Sequence edits to a minibinder against Clostridium thiamine diphosphokinase

The starting design was a helical minibinder of 94 residues that had no reliably predicted position on its target, thiamine diphosphokinase from Clostridium. All structures and binding outcomes described here were computed, not measured.

Target sequence: MRGIVILGGDAPSLKLLKKYITDDTIIIAADSGGDCLYRYNILPTYLVGDLDSISQEALEFFMEGININVYPREKDETDGHIAVELALKSNCSEIYIFGAIGERMDHVLANIGLLKIILEFGVKGYIVDENNLIFLMKESGEIEYKKDKRLSFTAFGDTVKGLSIIGAKYPLESYDLKFGDSRTVSNEFLDKNVTVKFSSGTLLVMITFDKK

Starting design: MRRRSREERERRIEEMFEEMADALNERQREEFKRLIRLLRRLLEKARESGGDEEDRRQDRIKVRIVLKLMRRSARGLRFPITDEFVEEVEELFQ

Structure prediction before any mutation:
Amino acid sequence: MRGIVILGGDAPSLKLLKKYITDDTIIIAADSGGDCLYRYNILPTYLVGDLDSISQEALEFFMEGININVYPREKDETDGHIAVELALKSNCSEIYIFGAIGERMDHVLANIGLLKIILEFGVKGYIVDENNLIFLMKESGEIEYKKDKRLSFTAFGDTVKGLSIIGAKYPLESYDLKFGDSRTVSNEFLDKNVTVKFSSGTLLVMITFDKK
Amino acid sequence: MRRRSREERERRIEEMFEEMADALNERQREEFKRLIRLLRRLLEKARESGGDEEDRRQDRIKVRIVLKLMRRSARGLRFPITDEFVEEVEELFQ
């Protein structure tokens, strides 16, 4: 089962959102993240949060939906945290988070932290928007080739020890990567998958559009 | 001490909503009437429920949301939707 989480940042376009909707998908909207679904005539599976910033029209439309359950805030959790927990409880094997990027960087940073929660459950987690694909890796692996895209790495928390980057334009061999190191920013795919190897730490991977 | 049937309490709540609607301007009245219809449907669903606790919990949550919308729609009226009124409506879904 695929989980789609839509937070209150920059809304995904219908075209982008449709690329991720499958026959086996649940859709979780947090607060104003439901507004784009209303515009697209798509019913969420669940609504999350106190629903104070979603439009009245969207709320009225969704409240007439027979199968829409609502999960208000009960603790000091963010709406994003509740939505991710709900997706995990629903046995999602992969979770795609939209609306996680916007003008407020404090929200963006908190939303990147949701990827760690997903990773700790052994589930595949991604932040997606028009220009970004963001995920964590806790062990060595391959990153699928993406034509004409930039590939950036940073440490998420602890130092990423012994990082090797193989098959990218700017290779790296057995390097201890710390957060803030610019050496691993704006790497590029060549014509094949990129292999990353490391012995410890959590690697934050960001695949971005390079062209305007 | 007053003991009222569920049906009598619902009728009183309906009467209060009609009074509030009559005090609204044309635009606010139309918004408020849509919300009254939605609340009525939620009450009818609750009467038909088979006693599933999660279904009743969801009904209560949806009612609270509708009452919040009604409170916003009626802002500035002499008959505000109070927390006590919200609690009274929620008790119909227990």
């Amino acid at each position: 089962m695929r989980g789609i989480v839509i937070l209150g940042g920059d809304a995904p376009s219908l075209k982008l959102l449709k690329k991720y909707i499958t026959d086996d998908t649940i859709i979780i909207a947090a607060d104003s993240g439901g507004d784009c679904l209303y515009r697209y005539n798509i019913l969420p599976t669940y609504l999350v949060g106190d629903l104070d910033s979603i439009s009245q029209e969207a709320l009225e439309f969704f409240m007439e939906g027979i199968n829409i359950n609502v999960y208000p805030r009960e603790k000091d959790e963010t709406d994003g945290h509740i939505a991710v927990e709900l997706a995990l409880k629903s046995n999602c094997s992969e979770i795609y988070i939209f609306g996680a990027i916007g003008e407020r960087m404090d929200h963006v940073l908190a939303n990147i932290g949701l990827l760690k929660i997903i990773l700790e459950f052994g589930v595949k987690g991604y932040i997606v928007d028009e220009n970004n694909l963001i995920f964590l890796m806790k062990e060595s692996g391959e990153i699928e080739y993406k034509k004409d895209k930039r590939l950036s790495f940073t440490a998420f928390g602890d130092t990423v020890k012994g990082l090797s980057i193989i098959g990218a334009k700017y290779p790296l061999e057995s390097y201890d990567l710390k957060f803030g190191d610019s050496r691993t920013v704006s790497n590029e795919f060549l014509d094949k998958n990129v292999t990353v190897k490391f012995s410890s730490g959590t690697l934050l991977v960001m695949i971005t559009f390079d062209k305007k | 001490m007053r003991r009222r049937s569920r049906e009598e309490r619902e009728r009183r709540i309906e009467e209060m909503f009609e009074e509030m609607a009559d005090a609204l301007n044309e635009r606010q009245r139309e918004e408020f009437k849509r919300l009254i219809r939605l609340l009525r449907r939620l009450l009818e669903k609750a009467r038909e429920s088979g006693g599933d606790e999660e279904d009743r919990r969801q009904d209560r949550i949806k009612v609270r949301i509708v009452l919040k919308l009604m409170r916003r729609s009626a802002r500035g009226l002499r008959f505000p939707i109070t927390d006590e009124f919200v609690e009274e409506v929620e008790e119909l879904f227990q």

Each design was made from, and compared with, the current lead, initially the starting design. Residues belong to the binder unless marked as the target's.

Design 1. L35F/E84Q changed helices 2 and 4, where neither original residue had assignable contacts. In the presence of these edits, predicted binding appeared enhanced, and the design became the current lead. A defined pose emerged, with F35 against target Q56 and Q84 making no consistent contact. The aromatic ring may have helped seat helix 2, but neither edit was tested alone.

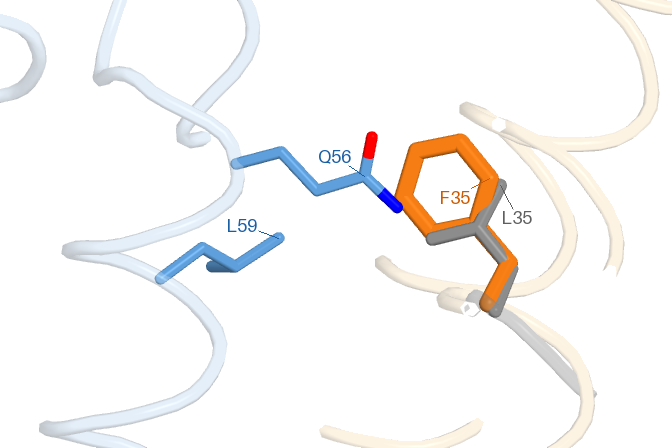
L35F near target Q56 and L59, with the old binder laid onto the new pose (old side chain gray, new one orange, target residues blue). Throughout, dashed lines are the polar contacts of just the one model drawn; the description keeps to bonds found in a majority of the models.

Design 2. K45T/I61Y replaced a helix 2 lysine hydrogen-bonded to target N67 and a helix 3 isoleucine resting on target V70 and P72. The mutant was classified as reducing predicted affinity and was dropped. Its position became uncertain, perhaps because threonine lacked reach or tyrosine crowded a nonpolar patch.

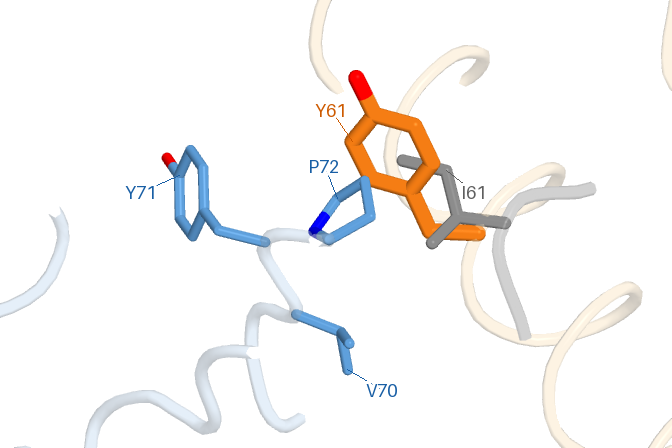
I61Y beside target V70, Y71 and P72.

Design 3. R34N/R41S/Q58L altered three polar contacts. On helix 2, R34 touched target Q56 and formed salt bridges with target E57 and E60, while R41 paired with target E64. On helix 3, Q58 lay against target N69 and hydrogen-bonded to the target V70 backbone. The variant showed far poorer predicted binding and was set aside. No reliable pose remained, plausibly because charge pairing and a backbone bond were removed together.

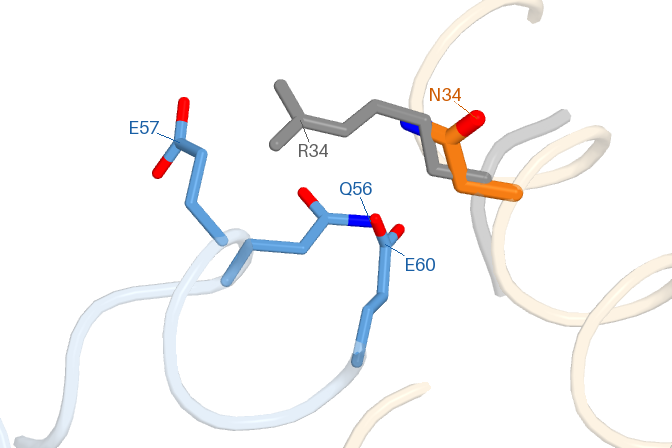
R34N near target Q56, E57 and E60, with the variant laid onto the earlier pose.

Design 4. R34S/I65M/L69F changed the same salt-bridging R34 and two helix 3 residues, I65 and L69, which touched target loop residues L51 and D52, respectively. With these edits made, binding was predicted to be poorer, and the current lead stood. The binder could not be placed with confidence. Serine may have sacrificed charge pairing, or the replacements on helix 3 may have fitted the loop badly.

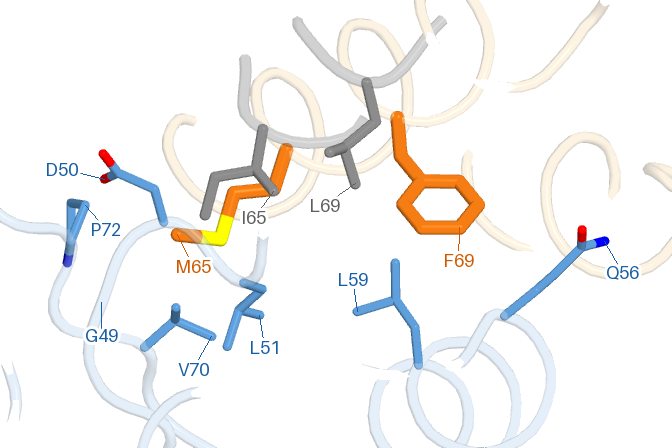
I65M and L69F among target residues including D50, L51, L59 and V70.

Design 5. R34Y/F35L replaced the arginine paired with target E57 and E60 and the phenylalanine on target Q56. The edits were expected to weaken the complex greatly and were not kept. The pose became indeterminate, possibly through loss of the positive charge, although the two effects could not be separated.

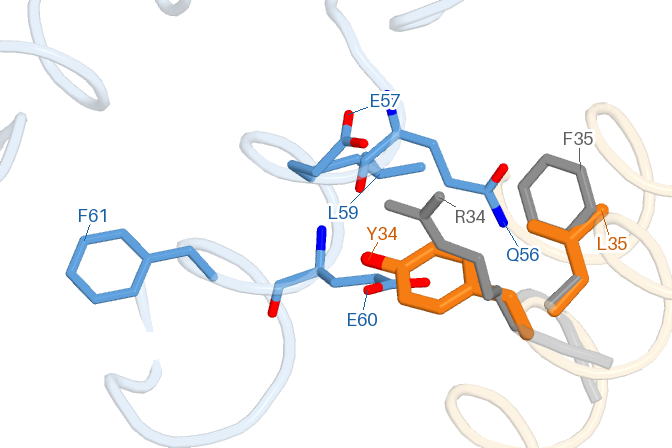
R34Y and F35L near target Q56, E57 and E60, with the variant laid onto the earlier pose.

Design 6. E31K/R41K/Q58K put lysine at three sites. E31, on helix 2, had a backbone hydrogen bond with target Q56, R41 paired with target E64, and Q58 bonded to the target V70 backbone. In their presence, modelled binding appeared diminished, and the edits were discarded. No dependable pose was found; lysine may have been a poor substitute for the glutamine amide along the target strand.

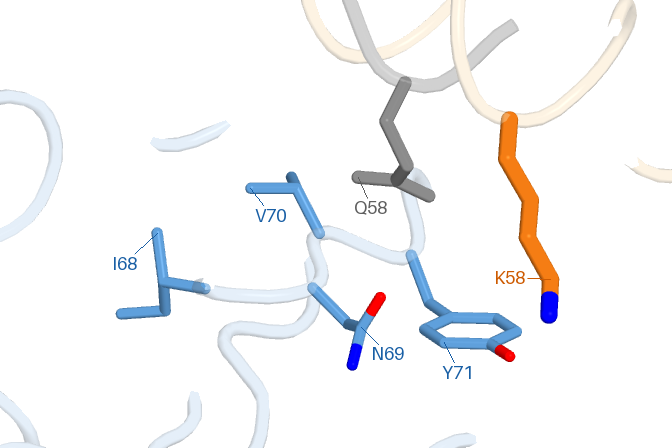
Q58K beside target I68, N69, V70 and Y71.

Design 7. L38M/L69W replaced a helix 2 leucine lying on target M63 and E64 and the leucine next to target D52. The prediction classed this mutant as strongly affinity-reducing, and it was dropped. It had no settled pose, perhaps because tryptophan was too bulky for the target loop or methionine packed less snugly.

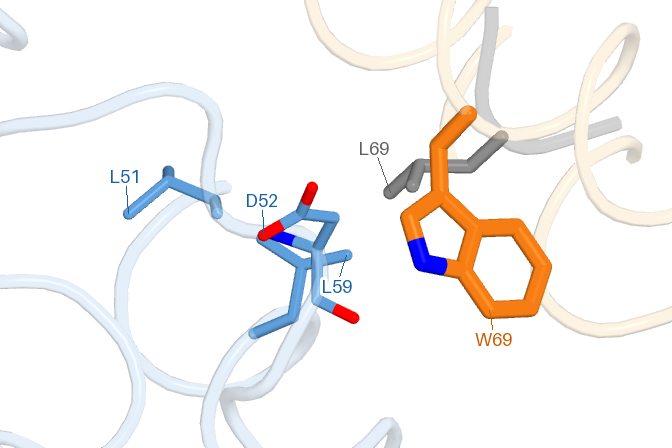
L69W near target L51, D52 and L59, with the variant laid onto the earlier pose.

Design 8. R34T/I61F changed the residues contacting target Q56, E57 and E60 and target V70 and P72, respectively. The variant showed much poorer computed binding and was not retained. Its placement was unresolved. Together with design 2, this suggested limited room for a ring at position 61, though both designs carried another edit.

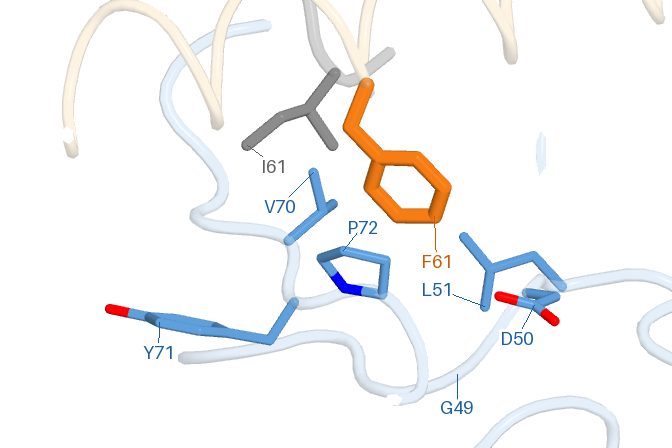
I61F among target residues including L51, V70 and P72.

Design 9. L69R alone replaced the helix 3 leucine against target D52. With this edit made, binding was predicted to be better, and the design became the current lead. R69 hydrogen-bonded to the backbone of target L51 and I54 and leaned on target L59, while I65 gained contact with target M63. Arginine probably suited this loop because it can donate hydrogen bonds to exposed carbonyls, which leucine cannot.

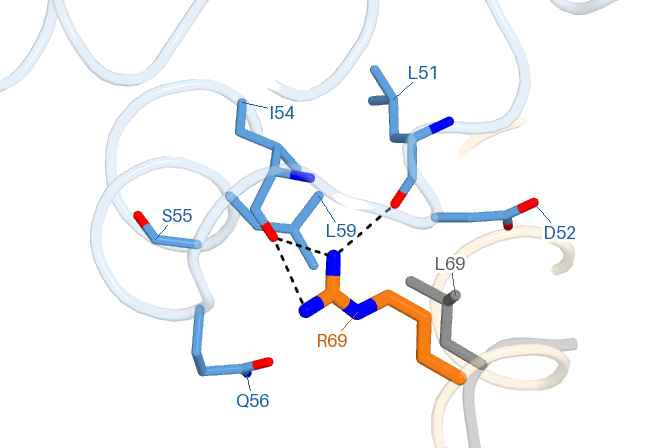
L69R among target residues including L51, D52, I54 and L59.

Design 10. R34M/R72Y replaced R34, then paired with target E57, and R72 on helix 3, bonded to the target D52 backbone. The edits were expected to weaken the complex and were left behind. M34 touched target Q56, Y72 had no persistent contact, and L38 lost contact with target E64. Removal of either arginine's polar interaction could explain the decline.

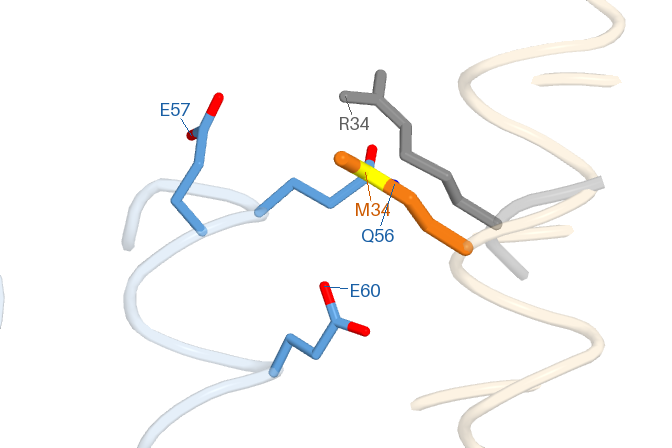
R34M beside target Q56, E57 and E60.

Design 11. E31R/L43M/K45R changed helix 2, where K45 now rested on target N67 and the other two lacked stable contacts. With these edits present, predicted binding appeared enhanced, giving a new current lead. R45 bonded to the target M63 backbone and K68 gained a salt bridge with target D52; R31 and M43 remained unengaged. The new bonds, or added positive charge near an acidic surface, may have contributed.

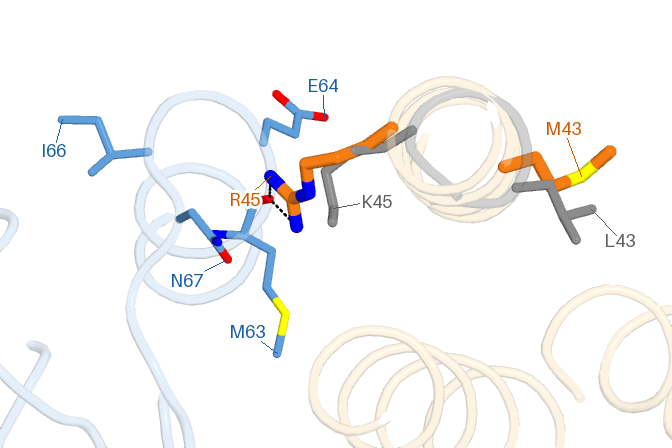
K45R and L43M with target M63, E64, I66 and N67.

Design 12. K62W/I65H altered helix 3. K62 lay across target M63 and V70 and bonded to target N67 and the target I68 backbone, while I65 touched target L51 and M63. The mutant was classified as sharply reducing predicted affinity and was discarded. No clear pose survived, suggesting that a bulky ring, a polar ring or both disrupted this largely nonpolar patch.

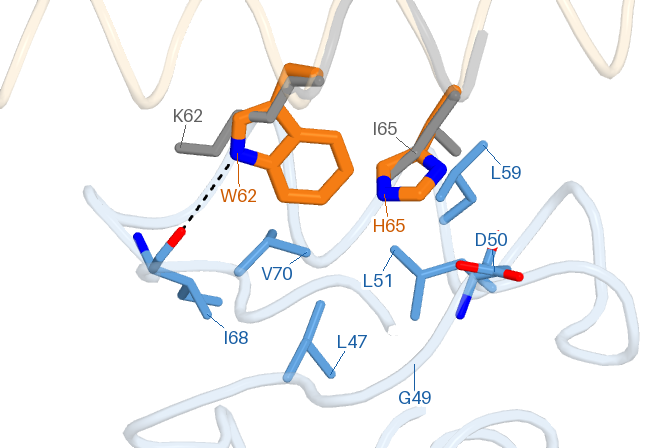
K62W and I65H among target residues including L51, L59, I68 and V70.

Design 13. R41N shortened a helix 2 residue that touched target E64 and bonded to its backbone. The variant showed essentially unchanged predicted binding, so the current lead was kept. N41 only grazed target E64, and L38 lost contact with target M63. The R41 interaction therefore seemed to contribute little in this background.

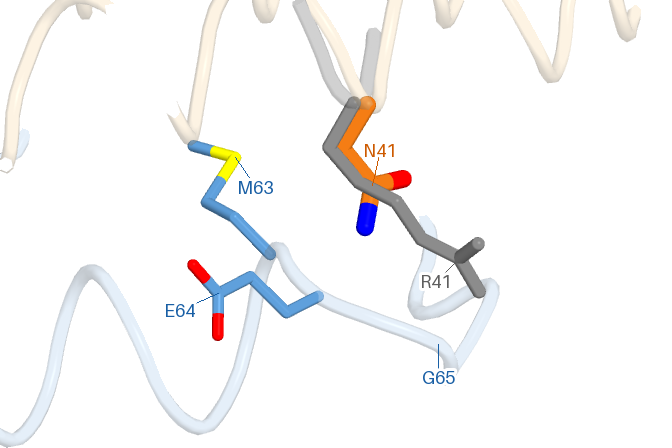
R41N beside target M63, E64 and G65.

Design 14. L38N/Q58Y replaced the leucine on target M63 and E64 and the glutamine along target N69 and V70. Once these edits were made, binding was expected to be far poorer, and they were dropped. The binder had no trustworthy placement. Asparagine may have given up nonpolar packing, and tyrosine may have failed to reproduce the backbone bond.

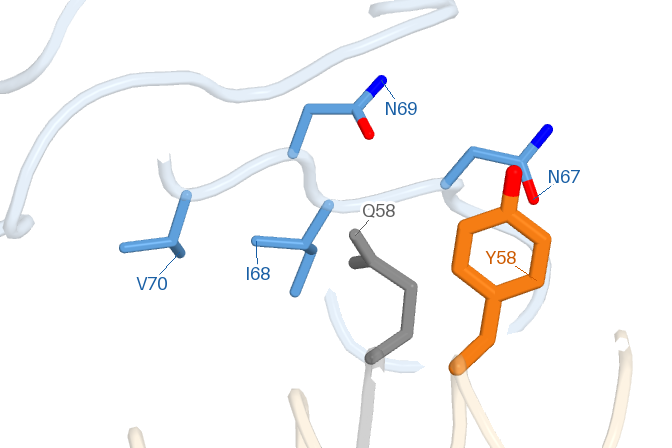
Q58Y beside target N67, I68, N69 and V70.

Design 15. R34N/R69K replaced the arginine paired with target E57 and E60 and the one bonded to the backbone of target L51 and I54. The pair was expected to weaken the complex and was not kept. N34 hydrogen-bonded to target E60. K69 still touched target L59 and bonded to the backbone of target L51 and D52, while R72 lost its bond to the latter. Lost salt bridges or the rearranged loop bonding probably accounted for the result.

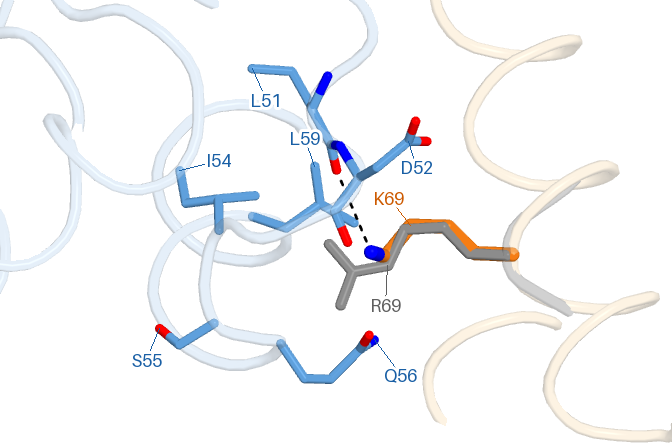
R69K among target residues including L51, D52, I54 and L59.

Design 16. Q28R/F35L changed helix 2, where Q28 had no regular contact and F35 rested on target Q56. In the presence of both edits, modelled binding appeared enhanced, and the design became the current lead. L35 still touched target Q56, and R31 gained packing and hydrogen bonds there. R28 stayed unengaged, I65 lost target M63, and K68 lost its salt bridge to target D52. The smaller leucine may have made room for R31, which design 5 lacked, or the charge of R28 may have helped.

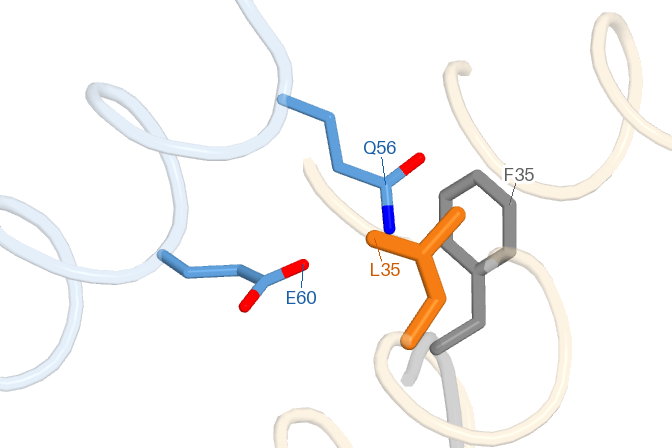
F35L beside target Q56 and E60.

Design 17. Q58L/I65V/R69V changed helix 3, where Q58 engaged target N69 and V70, I65 touched target L51 and V70, and R69 contacted target L51, I54 and L59. The prediction classed the mutant as strongly affinity-reducing, and the current lead stood. The pose was no longer defined, plausibly because aliphatic side chains could not replace the hydrogen bonds of Q58 and R69.

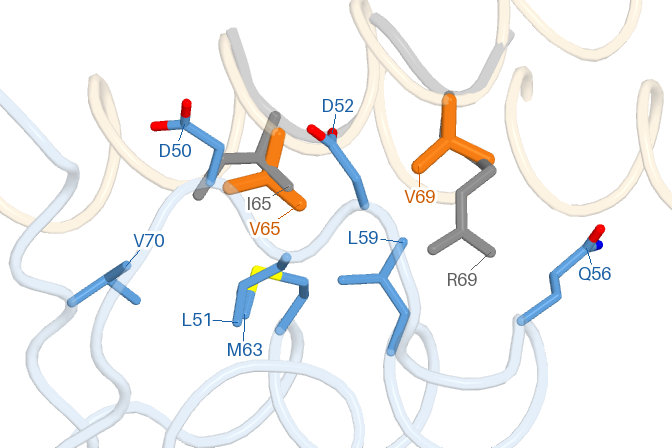
R69V and I65V near target L51, D52, L59 and V70, with the variant laid onto the earlier pose.

Design 16 was the best overall, with a confidently modelled interface and far better predicted binding than the start. It carried Q28R/E31R/L43M/K45R/L69R/E84Q, position 35 having returned to leucine.

Final design: MRRRSREERERRIEEMFEEMADALNERRRERFKRLIRLLRRLMERARESGGDEEDRRQDRIKVRIVLKRMRRSARGLRFPITDQFVEEVEELFQ

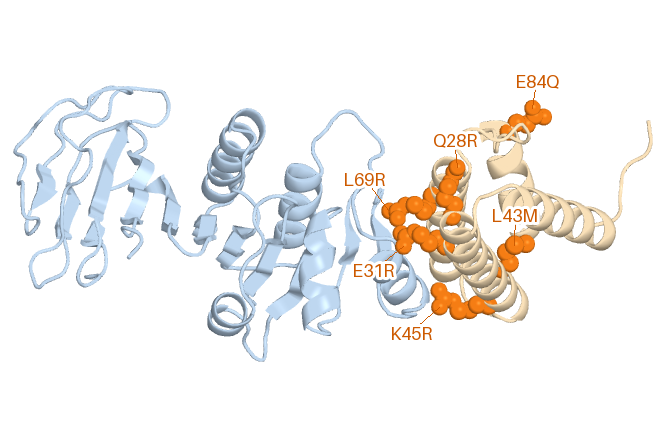
The final complex, with the target pale blue, the binder pale orange and side chains differing from the start as orange spheres.

The predictions favored an interface built from helices 2 and 3. On helix 2, R31, R34 and R41 met target E57, E60 and E64, although position 41 tolerated asparagine, and R45 bonded to the target E64 backbone. Leucine sufficed at position 35 against target Q56. Aliphatic L38, I61 and I65, with the stem of K62, covered target L51, M63, V70 and P72. Hydrogen-bonding side chains on helix 3 reached the target backbone: Q58 at target V70, K62 at target I68, R72 at target D52, and R69, the only gain traced to a single edit, at target L51 and I54.

The predictions disfavored designs that removed R34 or Q58, replaced L38 or I65, or put aromatic rings on the contact face of helix 3. These edits always came in combination, so each individual caution remains an inference.